# Reworking a Nanobody Against a DUF2249 Domain-Containing Protein

Our target is a bacterial DUF2249 domain-containing protein, and our binder is a nanobody; both chains are numbered sequentially.

Target sequence: MALRWVESMNEIQLDNRGLHPPEPMIRILEALDNMNGPGKLTAIMERQPRFLFPELETRGLRYTCEPNGEGYLLTVERDA

Starting nanobody: QVQLVESGGGLVQAGDSLRLSCAASGRTKSNGPTGWFRQALGKEREFVAVIMSGGGFRYYTDSVKGRFTISRDNAKNTVYLQMNSLKPEDTAVYYCARRNGQSSSPSFSFEENLYWGQGTQVTVSS

This is the structural model for those sequences.
Amino acid sequence: MALRWVESMNEIQLDNRGLHPPEPMIRILEALDNMNGPGKLTAIMERQPRFLFPELETRGLRYTCEPNGEGYLLTVERDA
Amino acid sequence: QVQLVESGGGLVQAGDSLRLSCAASGRTKSNGPTGWFRQALGKEREFVAVIMSGGGFRYYTDSVKGRFTISRDNAKNTVYLQMNSLKPEDTAVYYCARRNGQSSSPSFSFEENLYWGQGTQVTVSS
Repeated sequence: MALRWVESMNEIQLDNRGLHPPEPMIRILEALDNMNGPGKLTAIMERQPRFLFPELETRGLRYTCEPNGEGYLLTVERDA
Repeated sequence: QVQLVESGGGLVQAGDSLRLSCAASGRTKSNGPTGWFRQALGKEREFVAVIMSGGGFRYYTDSVKGRFTISRDNAKNTVYLQMNSLKPEDTAVYYCARRNGQSSSPSFSFEENLYWGQGTQVTVSS
């Protein structure tokens, strides 16, 4: 089938600095739950969200968590 | 609108178990996280546990890890808090809360946009 229109890619940016557990993880997971279709979430974090990683893997999502300044930048992607 | 009703509170002895229920009724357009909070006399309300709507992710405050288990029965539209090995310091009014709607705002806090139940008293005697 020929492509009729390109599916819009969701982009969500979160700043989780200054938040205490469980808020950073809840905000990330809620945003992913509400993302319809392919997309990317980025979140500025003060620490690695280690409890979140197994859940992202269970959902089949790709993610990276790289140092960024004094904290981390989490990137989560859902493919088409 | 979502209406939340807690039940299952009571007076128990230290070491006992209780199971709290949070039944949701009315229009259920919100699929947001559902959590339990508690407020002891003279203290601020504190987070206890949360379960996400879209998966099995659960998270607990440190003081209840290993003793409390949050769970969901989607057929009954009910969230439970199983409280084992209760201690006098668990004495509080327990509230359930559910997120109203979806939010992707960077400034959004989990606690700021919740529907709250009326609360159920849990009293644990020593």

Structures and outcomes alike are computed here: a model predicts whether each change helps or hurts binding, and no measurement has confirmed it.

## 1. Tyrosine 59 to valine, with phenylalanine 108 to tryptophan

Introduced together into the reference, meaning the best design so far and here the starting nanobody, these two substitutions produce a predicted loss in binding to the target. Tyr59, in CDR2, lies against the target's Pro21, Pro22 and Met25. Phe108, in CDR3, only grazes the target's Arg27 and Glu30. In the mutant, neither new residue can be placed reliably. Valine lacks tyrosine's broad aromatic ring, which may matter beside those prolines, but the pair can't be separated. The reference stays as it was.

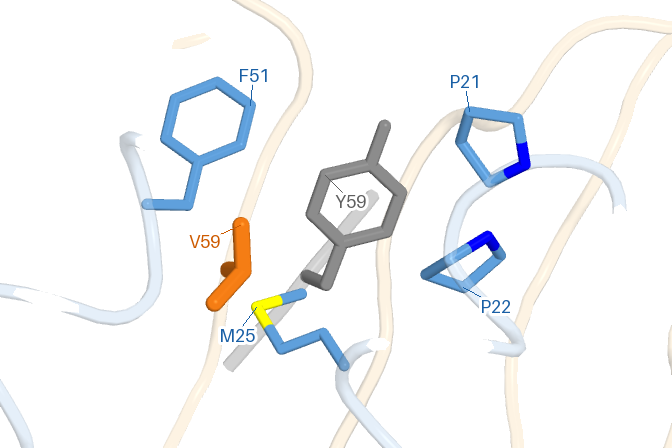
Close-up of tyrosine 59 to valine, with the old side chain in gray, the new one in orange and the target's Pro21, Pro22, Met25 and Phe51 in blue. Only one of the repeated predictions is pictured each time, with dashes for its possible hydrogen bonds; the text goes by what most predictions agree on, which may be fewer bonds.

## 2. Methionine 52 to valine, with serine 105 to glycine

It is binding to the target that we assess for this double mutant, and it is predicted to bind less strongly than the reference. Met52, in CDR2, rests on the target's Ile26, Leu29 and Glu30. Ser105, in CDR3, has no steady contact to lose. The model gives no trustworthy position for either replacement. Valine is shorter than methionine and probably covers less of that greasy patch, though glycine 105 could also contribute. Neither change is kept.

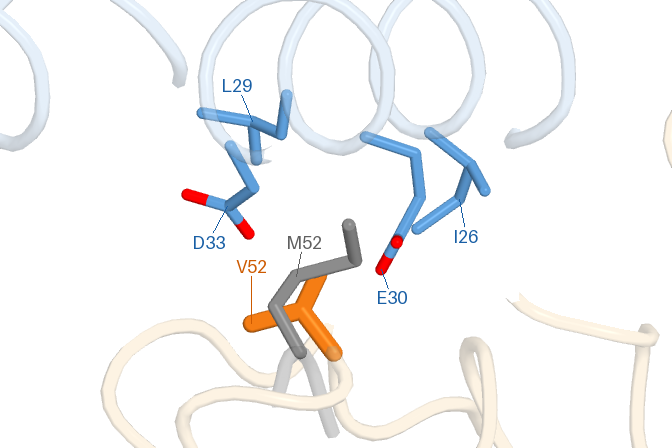
Close-up of methionine 52 to valine, with the target's Ile26, Leu29, Glu30 and Asp33 drawn.

## 3. Glutamine 102 to histidine

Put simply, this substitution is predicted to let the binder stick to the target just as before. Gln102, in CDR3, makes only a glancing contact with the target's Asn34, and His102 makes no steady one. Elsewhere, the binder's Phe110 gains contact with the target's Glu23, while the backbone of Pro106 loses its hydrogen bond to the target's Arg27. With so little contact at 102 to begin with, a flat result seems reasonable. The reference is unchanged.

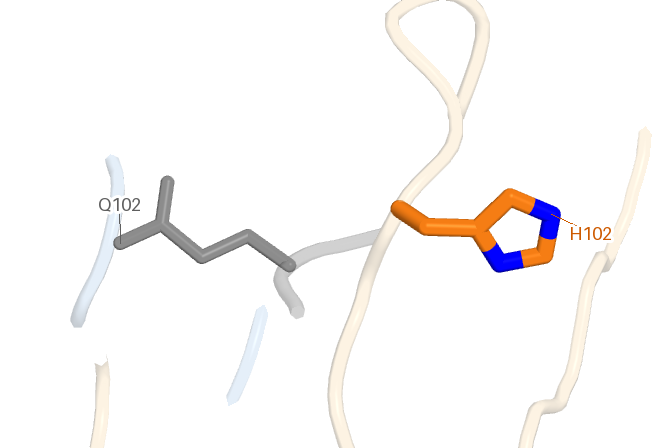
Close-up of glutamine 102 to histidine, the old binder laid onto the new pose, with no target residue close enough to be drawn.

## 4. Phenylalanine 57 to alanine

Swapped into the reference, this substitution is predicted to impair binding to the target, and by a large margin. Phe57, in CDR2, sits against the target's Met25, Leu29 and Glu55. Ala57 has no dependable placement. Alanine removes the whole aromatic ring, so the likely cost is a large share of the hydrophobic contact with Met25 and Leu29. This is a single change, so the predicted loss belongs to position 57 alone. Phe57 stays.

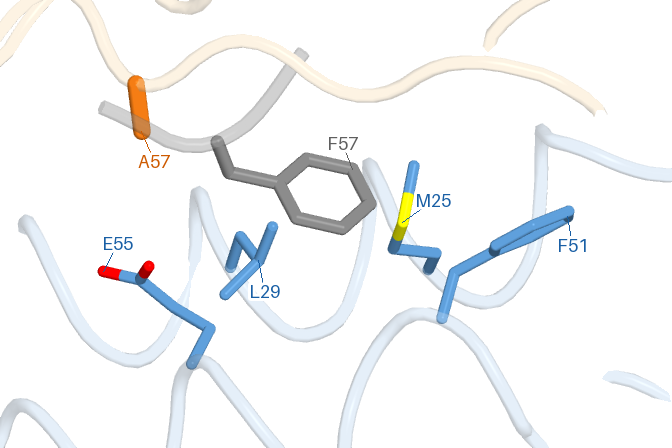
Close-up of phenylalanine 57 to alanine, with the target's Met25, Leu29, Phe51 and Glu55 drawn.

## 5. Phenylalanine 108 to tyrosine

Once this substitution is made, the binder is expected to grip the target about as tightly as the reference does. In CDR3, Tyr108 brushes the same two target residues that Phe108 did, Arg27 and Glu30. The binder's Tyr59 loses its contact with the target's Pro21, without a visible penalty. Tyrosine keeps the aromatic ring and adds a hydroxyl, which appears to find nothing useful here. We keep phenylalanine.

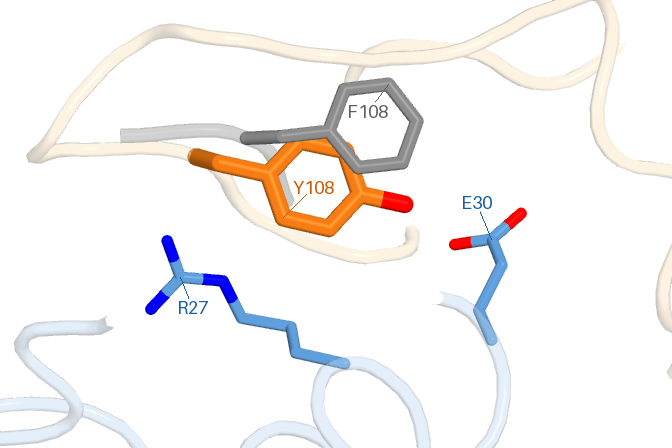
Close-up of phenylalanine 108 to tyrosine, with the target's Arg27 and Glu30 drawn.

## 6. Serine 109 to alanine

Serine 109 to alanine, binding outlook: likely neutral. Ser109, in CDR3, hydrogen-bonds to the target's Glu23. Alanine has no hydroxyl, and what remains is a slight touch on that same Glu23. One might expect losing a hydrogen bond to hurt, but the prediction doesn't move, so this bond probably contributes little in this setting. Serine remains in the reference.

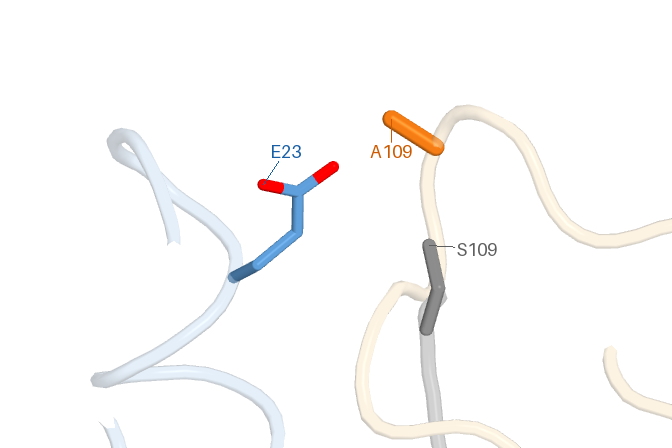
Close-up of serine 109 to alanine, the old binder laid onto the new pose, with the target's Glu23 drawn.

## 7. Glutamine 102 to serine

Introduced into the reference, this substitution produces no net change in predicted binding to the target. We are back at the CDR3 position where histidine was also neutral. Ser102 is smaller than glutamine but still polar, and it keeps the same faint contact with the target's Asn34. Taken together, the two mutants suggest that position 102 has little influence on binding. Glutamine stays.

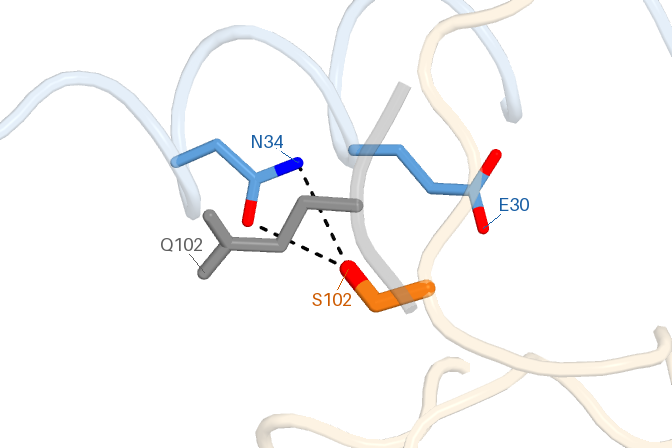
Close-up of glutamine 102 to serine, with the target's Glu30 and Asn34 drawn.

## 8. Glycine 54 to tyrosine, with phenylalanine 57 to valine

For this double mutant in CDR2, the prediction is that it binds far less strongly than the reference. Gly54 lightly touches the target's Asp33 and Arg59, while Phe57 covers Met25, Leu29 and Glu55. Neither Tyr54 nor Val57 settles into a position the model trusts. Valine is hydrophobic but much smaller than phenylalanine, so lost coverage at 57 is a likely contributor, in keeping with the alanine mutant. What Tyr54 does by itself remains unknown. Both changes are dropped.

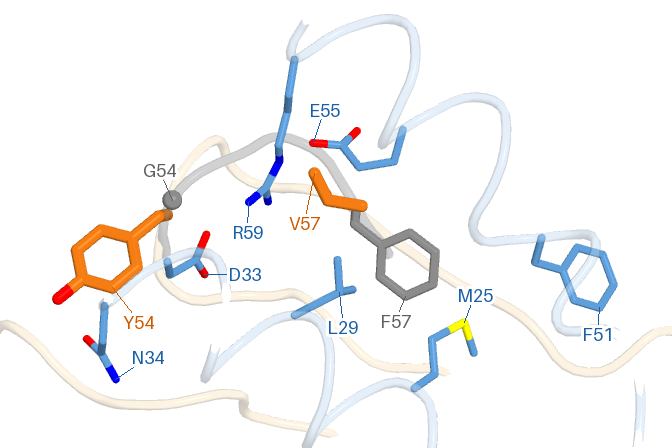
Close-up of glycine 54 to tyrosine and phenylalanine 57 to valine, with the target's Met25, Leu29, Asp33, Asn34, Phe51, Glu55 and Arg59 drawn.

## 9. Glycine 54 to isoleucine

Put simply, this substitution is predicted to make the binder stick to the target more tightly. Where Gly54 only skims the target's Asp33 and Arg59, Ile54 lies firmly against Asp33, and its backbone hydrogen-bonds to Arg59. The backbones of Gly56 and Phe57 also gain hydrogen bonds to the target's Glu55, while Pro106 loses its backbone bond to Arg27. Isoleucine probably helps by offering a side chain where glycine has none. Ile54 is carried forward into a new reference.

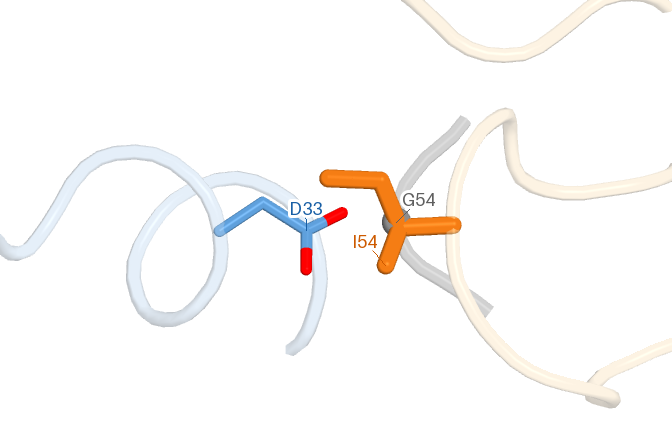
Close-up of glycine 54 to isoleucine, with the target's Asp33 drawn.

## 10. Arginine 99 to tyrosine

Swapped into the new reference, this substitution is predicted to impair binding to the target severely. Arg99, in CDR3, packs against the target's Glu30 and forms a salt bridge with it. Tyr99 just grazes Glu30. The binder also shifts on the target: Phe57 loses its contact with Phe51, and the backbones of Gly56 and Phe57 lose their bonds to Glu55. Tyrosine is large but carries no positive charge to pair with the glutamate, which probably explains much of the loss. Arg99 is retained.

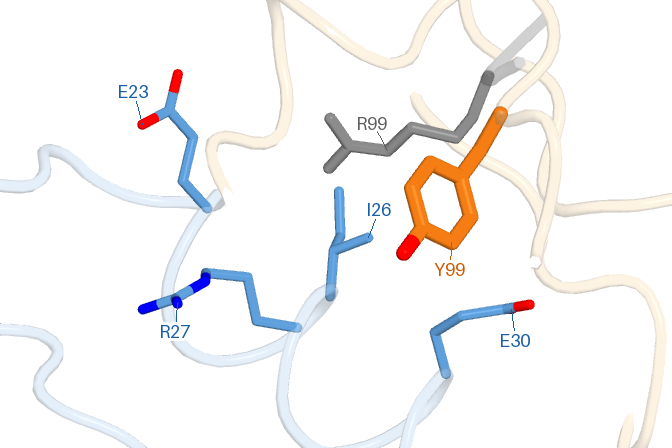
Close-up of arginine 99 to tyrosine, with the target's Glu23, Ile26, Arg27 and Glu30 drawn.

## 11. Serine 109 to threonine, with glutamate 111 to leucine

Once both CDR3 substitutions are made, the binder is expected to grip the target more tightly than the reference does. Ser109 offers a backbone hydrogen bond to the target's Glu23. Thr109 keeps it, and its side chain adds a hydrogen bond to Glu23, another to the backbone of His20, and packing against Leu19 and His20. Residue 111 has no steady contact before or after. Nearby, Ser103 gains contact with Glu30, Ser104 a backbone bond to Arg27, and Phe110 contact with Leu19; Ile54 loses its backbone bond to Arg59. Threonine's extra methyl group plausibly helps, but the pair was never split, so the credit is shared. Both changes join the reference.

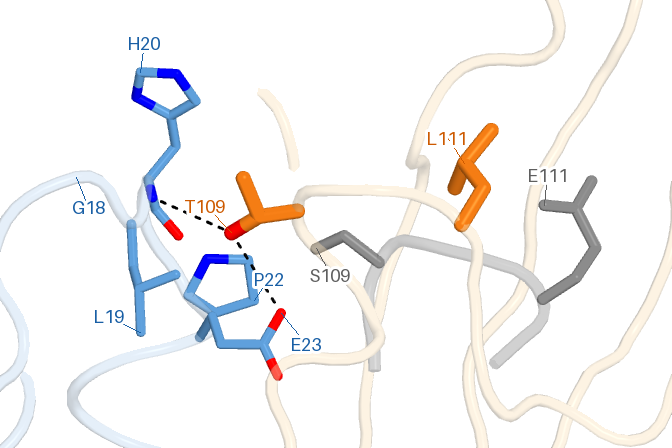
Close-up of serine 109 to threonine and glutamate 111 to leucine, with the target's Gly18, Leu19, His20, Pro22 and Glu23 drawn.

## 12. Arginine 99 to glutamine, with serine 107 to valine

Arginine 99 to glutamine with serine 107 to valine, binding outlook: likely negative, and strongly so. In the current reference, Arg99 makes salt bridges with the target's Glu23 and Glu30. Gln99 manages one hydrogen bond to Glu30. Ser107 gives up its backbone bond to Glu23, and Val107 packs on Arg27 instead. Contacts made by Ser103, Ser104 and Pro106 disappear too, though Ile54 regains its backbone bond to Arg59. Glutamine is polar but uncharged, so the missing charge is again a likely factor, with valine's share unresolved. Neither change is kept.

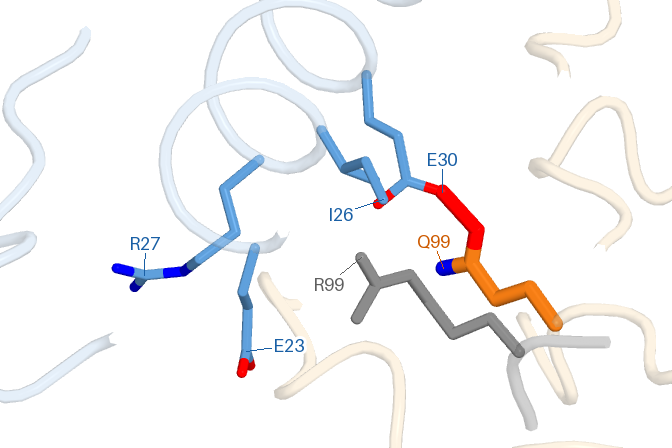
Close-up of arginine 99 to glutamine, with the target's Glu23, Ile26, Arg27 and Glu30 drawn.

## 13. Valine 50 to serine

Introduced into the reference, this substitution produces a large predicted loss in binding to the target. Val50, in CDR2, nestles against the target's Pro22 and Ile26. Ser50 can't be positioned with any certainty. Serine is similar in size but polar, and a hydroxyl is probably a poor partner for a proline and an isoleucine. Val50 stays.

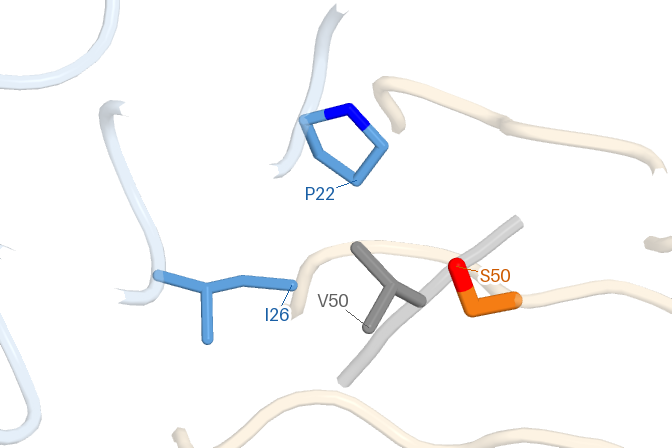
Close-up of valine 50 to serine, with the target's Pro22 and Ile26 drawn.

## 14. Phenylalanine 57 to arginine

Assessed for binding to the target, this mutant is predicted to bind far less strongly than the reference. Phe57 now contacts the target's Met25, Leu29, Phe51 and Glu55, with a backbone hydrogen bond to Glu55 as well. Arginine might seem a fair match for that glutamate, yet the model finds no reliable place for it. A charged side chain is probably unwelcome among Met25, Leu29 and Phe51. Phenylalanine is kept.

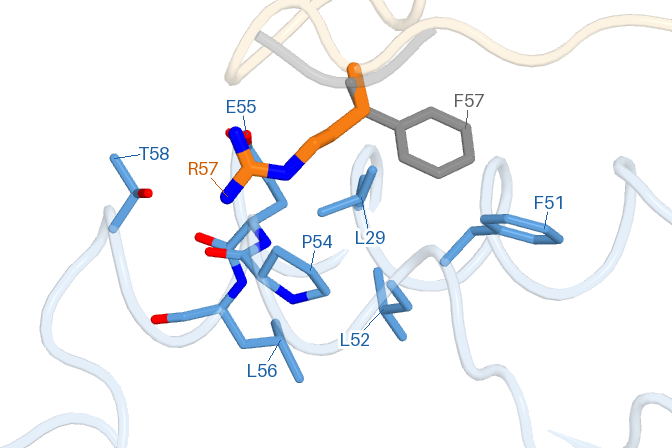
Close-up of phenylalanine 57 to arginine, the mutant laid onto the earlier design's pose, with the target's Leu29, Phe51, Leu52, Pro54, Glu55, Leu56 and Thr58 drawn.

## 15. Serine 105 to aspartate

Put simply, this substitution is predicted to make the binder stick to the target less tightly. Ser105, in CDR3, lightly touches the target's Glu23; Asp105 has no steady contact. Arg99 loses its salt bridge with Glu23, and Ser103 and Ser104 lose their contacts with Glu30 and Arg27. New backbone bonds from Pro106 and Phe108 to Arg27, plus Phe110 packing on Ile26, don't appear to compensate. A negative charge placed near Glu23 is likely to be repelled. Serine remains.

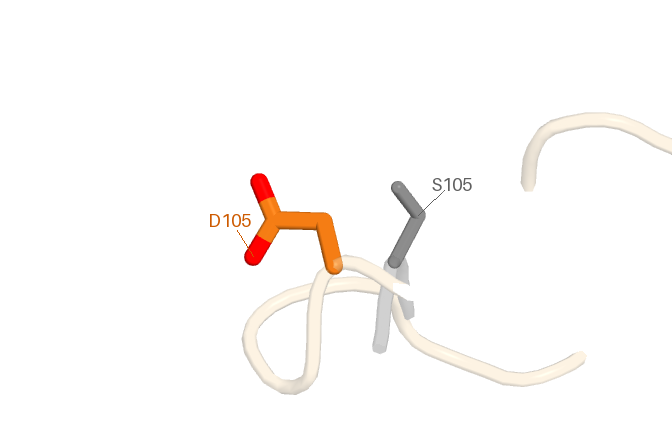
Close-up of serine 105 to aspartate, the old binder laid onto the new pose, with no target residue close enough to be drawn.

## 16. Proline 106 to valine, with phenylalanine 108 to valine

Swapped into the reference, this pair of CDR3 substitutions is predicted to impair binding to the target. Pro106 packs on the target's Leu19, and Phe108 on Glu23 and Ile26, with a backbone bond to Glu23. Val106 holds no steady contact, and Val108 only brushes Arg27. Arg99 also loses its salt bridge with Glu23. Valine is smaller than phenylalanine, so reduced contact at 108 may contribute, but the two changes can't be told apart. Neither is adopted.

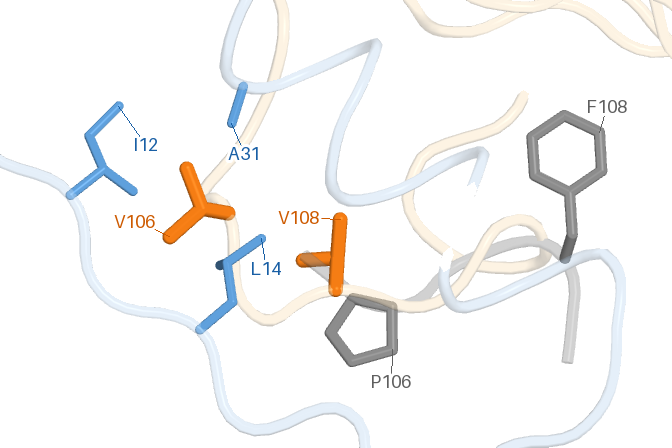
Close-up of proline 106 to valine and phenylalanine 108 to valine, the old binder laid onto the new pose, with the target's Ile12, Leu14 and Ala31 drawn.

## The best design

The best design is the reference from mutant 11, carrying Ile54, Thr109 and Leu111. It is predicted to bind far better than the starting nanobody, though the model is only moderately confident in its interface.

Final nanobody: QVQLVESGGGLVQAGDSLRLSCAASGRTKSNGPTGWFRQALGKEREFVAVIMSIGGFRYYTDSVKGRFTISRDNAKNTVYLQMNSLKPEDTAVYYCARRNGQSSSPSFTFLENLYWGQGTQVTVSS

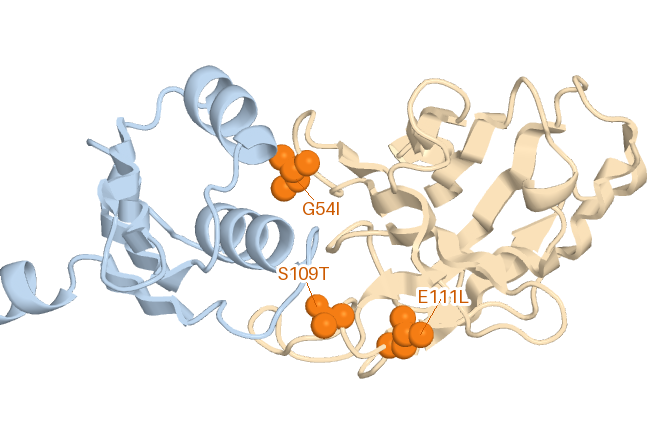
The whole final complex, with the target in pale blue, the binder in pale orange, and the side chains that differ from the start as orange spheres.

## What this target wants from a binder

The predictions favor a hydrophobic CDR2 set against the target's Pro22, Met25, Ile26, Leu29 and Phe51. Phe57 is the clearest case: it wants a large aromatic side chain, since alanine and arginine each cost a great deal. Val50 should stay hydrophobic, as serine fares badly. Tyr59 and Met52 look worth keeping, although each was tested only alongside another change. At position 54, isoleucine improves on glycine; tyrosine there remains unjudged.

In CDR3, the predictions favor a positive charge at position 99, facing the target's Glu23 and Glu30. Tyrosine alone is costly there, and glutamine fares no better in a pair. Threonine 109 is promising for its contacts with Leu19, His20 and Glu23, but it shares its credit with leucine 111. Position 102 is forgiving, and position 108 accepts tyrosine in place of phenylalanine.

What to avoid, on these predictions, is polarity or charge in the greasy CDR2 patch, loss of the positive charge at 99, and an added acid at 105, close to the target's own glutamates.